Target, DNA-directed RNA polymerase subunit beta from Nocardia (possibly a single domain): MAMVDDTLGAITMPAELAARVRLHMQRQGIRLGPIISHPRSSRWTWLVRPDIPDDVATFARLFRAQIAVARPGGEIALPSPVRRHRGFRCWSQAPADGYRPSGMVVLTAVDACGGLSRRHRC

Starting binder, a 119-residue nanobody: QVQLQESGGGLVQAGGSLRLSCAASGITSSNNAVAWYRQTPGKQRERIAIILFSLPPTYVDSVKGRFTISRDDAKNTMYLQMNSLIPEDTAVYYCNLRPLFDDDGPRFWGRGTQVTVSS

The target site includes helical residues A57, T58, R61, L62, M104, V105, L107, T108, D111 and L116, and loop residues I30, R49, D51, P53, D54, D55 and S102. Numbering is sequential along each chain and follows no antibody scheme. All structures and outcomes come from comparing computed models, and none is measured.

## Variant 1: S54→G

This edit removes a CDR2 side chain from the starting binder, the initial parent sequence, which has no reliable pose from which to read contacts. After S54→G, the predicted affinity for the target is lower. The variant also lacks a dependable pose, so the reason is unknown.

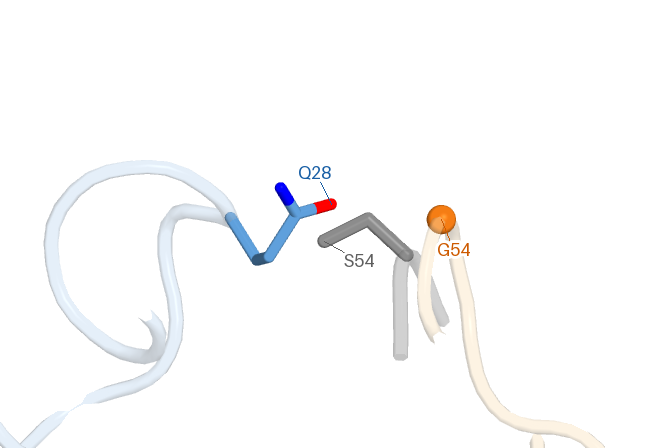
S54→G near target Q28, with the parent laid onto the variant's pose, the old side chain gray, the new residue orange and the target blue. In every panel, a dashed line is a polar contact in that particular model; some don't hold up in repeat predictions, and the text doesn't count them.

## Variant 2: L52→P and T58→G

Two CDR2 residues with no assignable contacts change together. Checked in silico, the pair looks like a downgrade. The pose remains uncertain, and this comparison cannot separate the edits.

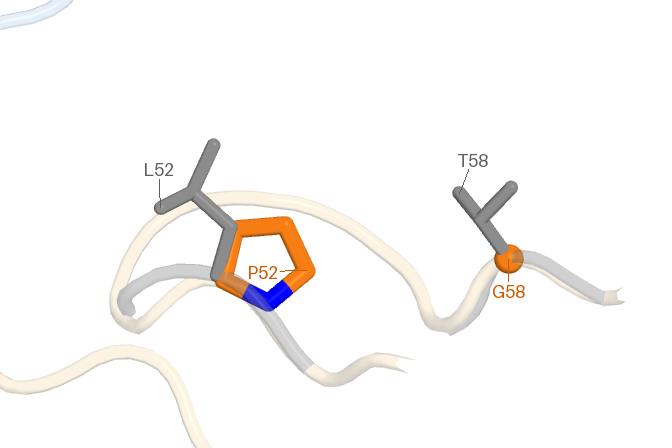
L52→P and T58→G, with the parent laid onto the variant's pose and no target residue close enough to draw.

## Variant 3: L52→P

Proline alone replaces binder L52, whose partners are undefined. With L52→P, the binder is expected to bind less avidly. No trustworthy pose emerges, but proline may distort the CDR2 backbone.

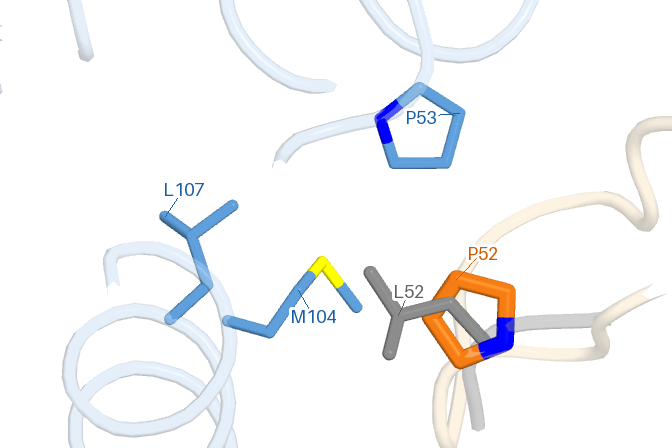
L52→P with target P53, M104 and L107.

## Variant 4: L52→K

The same leucine becomes a charged lysine. Compared with the parent sequence, the binder carrying L52→K shows a loss of predicted affinity. Contacts remain unresolved, although losses with both proline and lysine suggest that leucine's nonpolar bulk is useful.

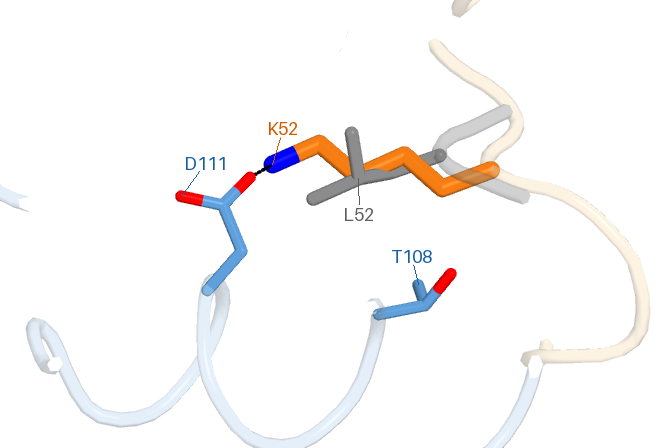
L52→K with target T108 and D111, the parent laid onto the variant's pose.

## Variant 5: D102→R

This edit reverses the charge of a CDR3 aspartate with no established contacts. The D102→R variant is predicted to be a far better binder than the parent sequence, and replaces it. A credible pose now appears, in which binder R102 only grazes target I30 and V105. Those contacts hardly explain the gain; a less negative CDR3 may suit a site bearing several aspartates.

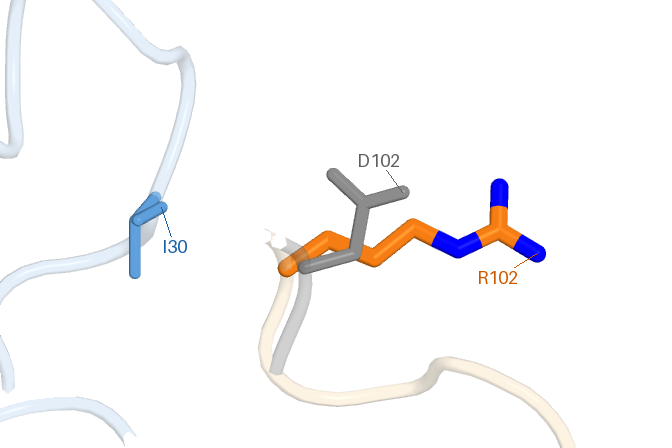
D102→R beside target I30.

## Variant 6: F101→I

Isoleucine replaces a CDR3 phenylalanine that just brushes target I30. After F101→I, the computed affinity is about the same, and the edit is not kept. Isoleucine makes the same marginal contact, suggesting that the ring contributes little.

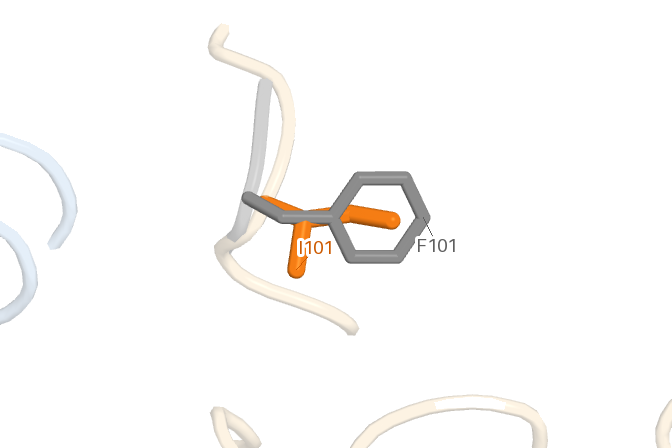
F101→I, with no target residue close enough to draw.

## Variant 7: L55→N

Asparagine replaces a CDR2 leucine that rests against target R61. Checked in silico, L55→N looks like a major downgrade. The binder can no longer be placed reliably. A short polar amide probably cannot reproduce leucine's packing against the arginine side chain.

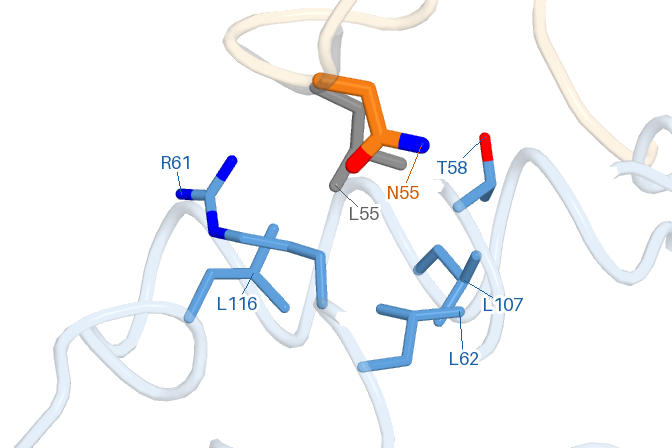
L55→N laid onto the parent's pose, with target T58, R61, L62, L107 and L116.

## Variant 8: F53→Y

This edit adds a hydroxyl to a CDR2 ring nestled among target L107, T108, D111 and L116. With F53→Y, the binder is expected to bind far less avidly. The pose becomes uncertain, perhaps because this largely nonpolar patch cannot accommodate the hydroxyl.

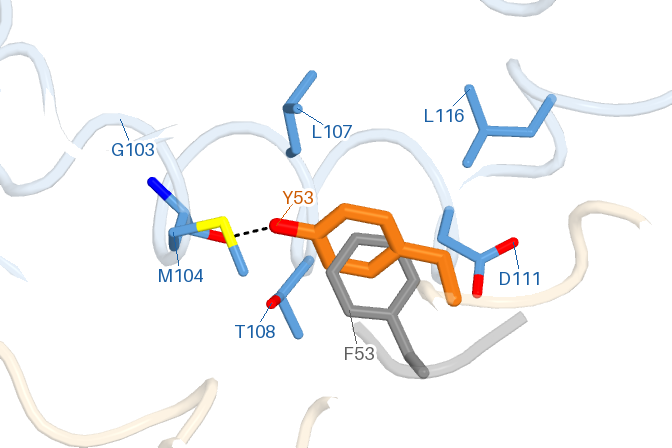
F53→Y with target M104, L107, T108, D111 and L116.

## Variant 9: F53→L and S54→G

Both CDR2 side chains shrink: F53, which lies against target L107, T108, D111 and L116, and S54, whose residue makes a backbone hydrogen bond to target R61. Compared with the parent sequence, this binder shows a large loss of modelled affinity. It has no dependable pose. Reduced packing, a looser backbone or both could be responsible.

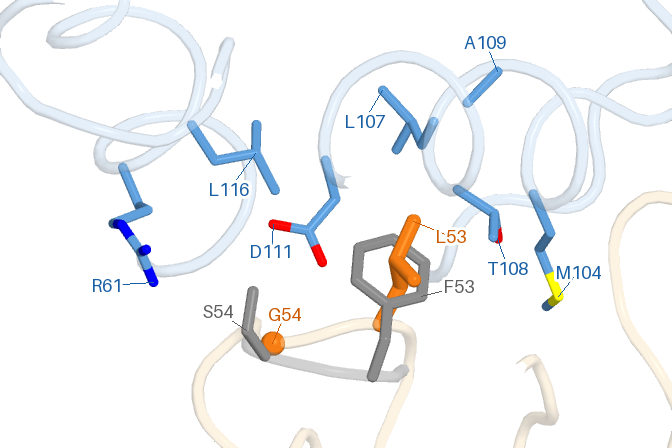
F53→L and S54→G laid onto the parent's pose, with target residues including R61, L107, D111 and L116.

## Variant 10: S54→G and R98→Y

The glycine edit, at the residue bonded to target R61, now accompanies a CDR3 edit. Binder R98 forms a salt bridge with target D51 and a hydrogen bond to target S102, close to the like-charged target R49. The double variant is predicted to be a far worse binder than the parent sequence. Its contacts are unresolved. Losing the salt bridge may outweigh any relief of repulsion, but glycine could also contribute.

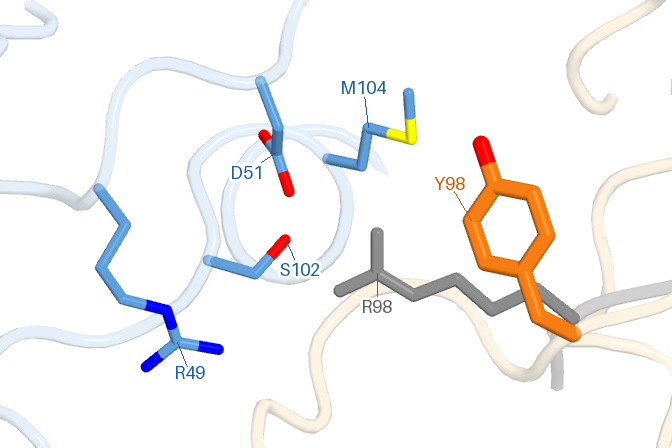
R98→Y laid onto the parent's pose, with target R49, D51, S102 and M104.

## Variant 11: L100→V and G105→T

In CDR3, L100 leans on target M104 and T108, while G105 has no consistent partner. After L100→V and G105→T, the predicted affinity is higher, and both edits enter the parent sequence.

The pose shifts. Binder V100 meets target V105 and T108, while binder T105 hydrogen-bonds to target D51 and covers target M104, which binder F53 now also reaches. Framework R47 gains packing against target P53 and a salt bridge with target D55, as binder T58 loses its packing on both. Binder R98 moves clear of target R49. The new polar contacts and reduced repulsion plausibly help, but neither edit can be credited alone.

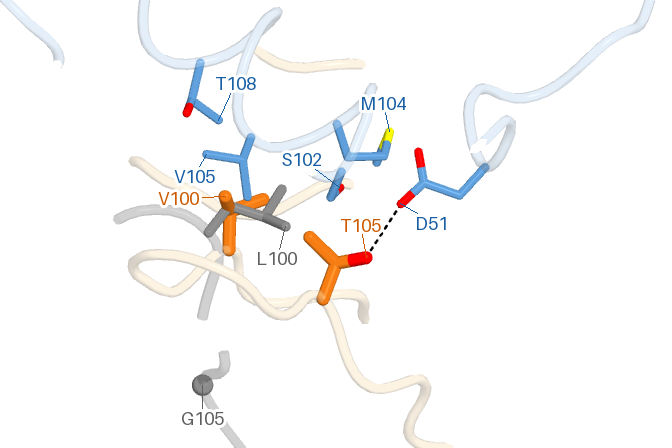
L100→V and G105→T with target D51, S102, M104, V105 and T108.

## Variant 12: S54→L

Leucine replaces binder S54, which now hydrogen-bonds to target D111 and R119, with an additional backbone bond to D111. Checked in silico, S54→L looks like a severe downgrade. Leucine finds no lasting contact, and binder L55 loses its hold on target R61. Serine's small size and hydroxyl probably help seat CDR2.

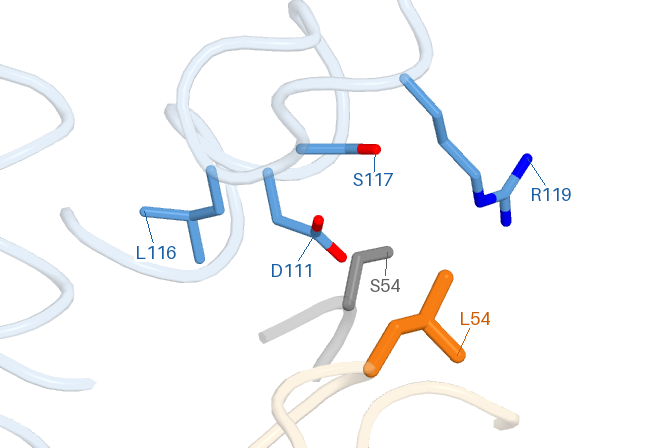
S54→L with target D111, L116, S117 and R119.

## Variant 13: A33→N and R107→E

A33 in CDR1 lightly touches target M104, and R107 in CDR3 just reaches target D51. With A33→N and R107→E, the binder is expected to bind more avidly, and both edits are carried forward.

Binder N33 packs against target M104, whereas binder E107 has no persistent partner. Binder R47 gains a hydrogen bond to the target D54 backbone and leaves target P53. Binder L52 trades target M104 for target T58, and the binder's own T58 switches its hydrogen bond from target T58 to D55. Fuller packing at position 33 may help, but the edits are not tested separately.

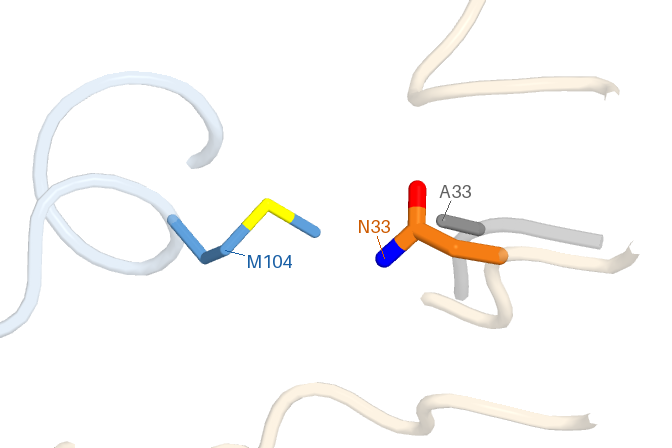
A33→N beside target M104.

## Variant 14: L55→S and V100→L

Binder L55 lies against target R61, L62 and L116, and binder V100 against target V105 and T108. Compared with the parent sequence, the binder carrying L55→S and V100→L shows a steep loss of predicted affinity. No reliable pose remains. As with L55→N, a small polar residue probably sacrifices packing, although restoring L100 may also cost something.

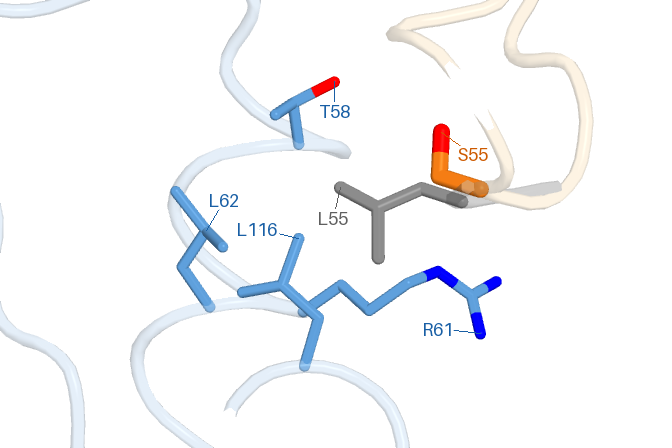
L55→S laid onto the parent's pose, with target T58, R61, L62 and L116.

## Variant 15: P99→L

Leucine replaces a CDR3 proline that makes no regular target contact. The P99→L variant is modelled to be about as good a binder as the parent sequence, which is retained. Leucine also finds no partner. Binder R98, R102 and T105 lose their packing on target P53, I30 and M104, respectively, suggesting that these contacts are secondary.

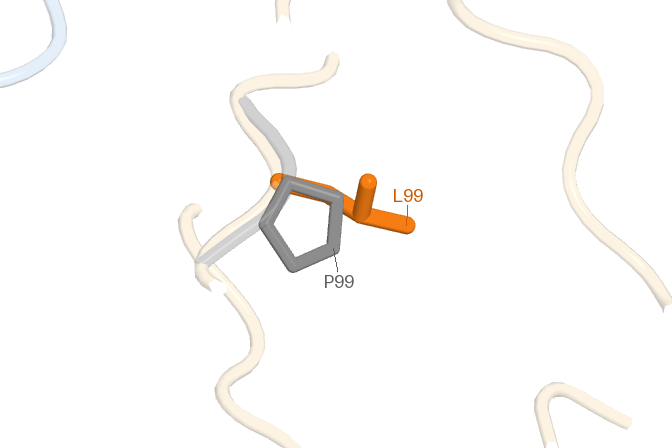
P99→L, with no target residue close enough to draw.

## Variant 16: I50→D and D103→N

I50 in CDR2 sits against target P53, while D103 in CDR3 skims target I30, R49 and V105. After I50→D and D103→N, the computed affinity is much lower. The pose is unresolved. Replacing a nonpolar contact with a carboxylate near the target's acidic loop is a likely cause, though neither edit is isolated.

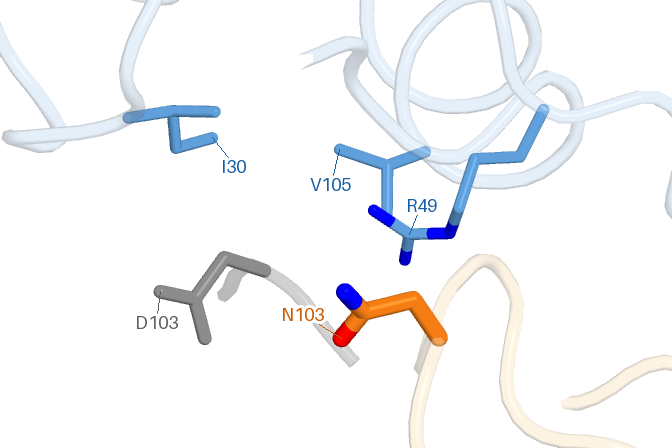
D103→N laid onto the parent's pose, with target I30, R49 and V105.

## Variant 17: S54→I

Isoleucine replaces binder S54, which holds target D111 through backbone and side-chain hydrogen bonds. Checked in silico, S54→I looks like a large downgrade. The binder has no settled placement. As with leucine, added bulk and the missing hydroxyl probably disrupt the bonds to D111.

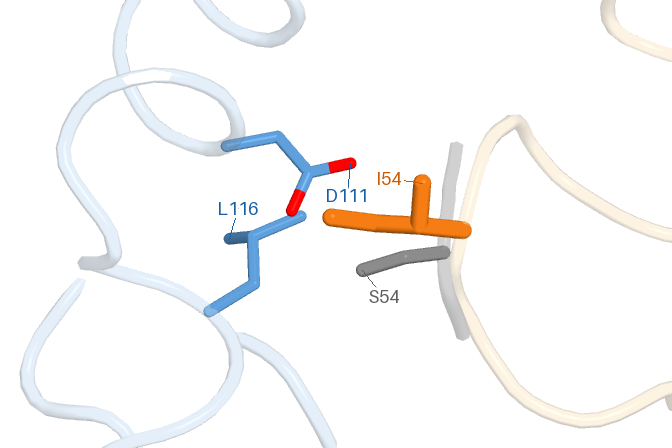
S54→I laid onto the parent's pose, with target D111 and L116.

## Final design

Variant 13 is the best overall. It carries A33→N, L100→V, D102→R, G105→T and R107→E, has a confidently modelled interface, and is predicted to bind far better than the starting nanobody.

Final sequence: QVQLQESGGGLVQAGGSLRLSCAASGITSSNNNVAWYRQTPGKQRERIAIILFSLPPTYVDSVKGRFTISRDDAKNTMYLQMNSLIPEDTAVYYCNLRPVFRDDTPEFWGRGTQVTVSS

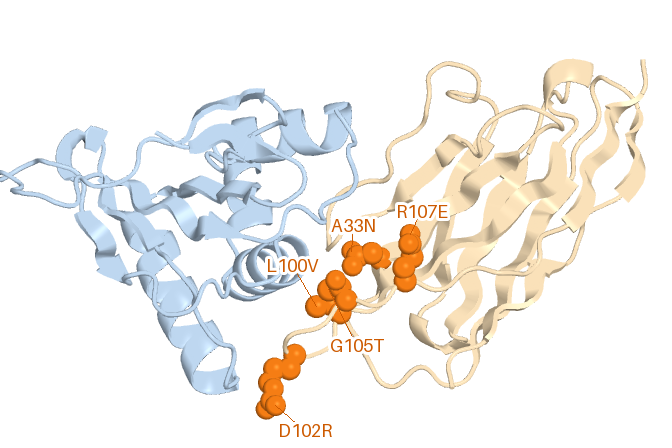
The final complex, with the target pale blue, the binder pale orange and side chains that differ from the start as orange spheres.

## What the predictions favor

The predictions favor an interface built around CDR2. Binder position 53 suits phenylalanine, against target M104, L107, T108, D111 and L116. Position 54 suits a small hydrogen-bonding serine facing target D111, and position 55 a leucine against target R61, L62 and L116. Nonpolar binder I50 and L52 cover target P53, while binder R47 and T58 supply polar partners for target D55.

In CDR3, arginine is strongly favored over aspartate at 102, despite modest direct contact. Binder V100 with T105, and N33 with E107, are favored as pairs, with all but E107 packing on the target helix at M104, V105 or T108. Binder positions 99 and 101 each tolerate the one replacement tried.

The predictions argue against tyrosine at binder position 53, bulky nonpolar residues or glycine at 54, small polar residues at 55, and proline or lysine at 52. Aspartate at 50 and removal of binder R98 also look risky, although that evidence comes only from paired edits.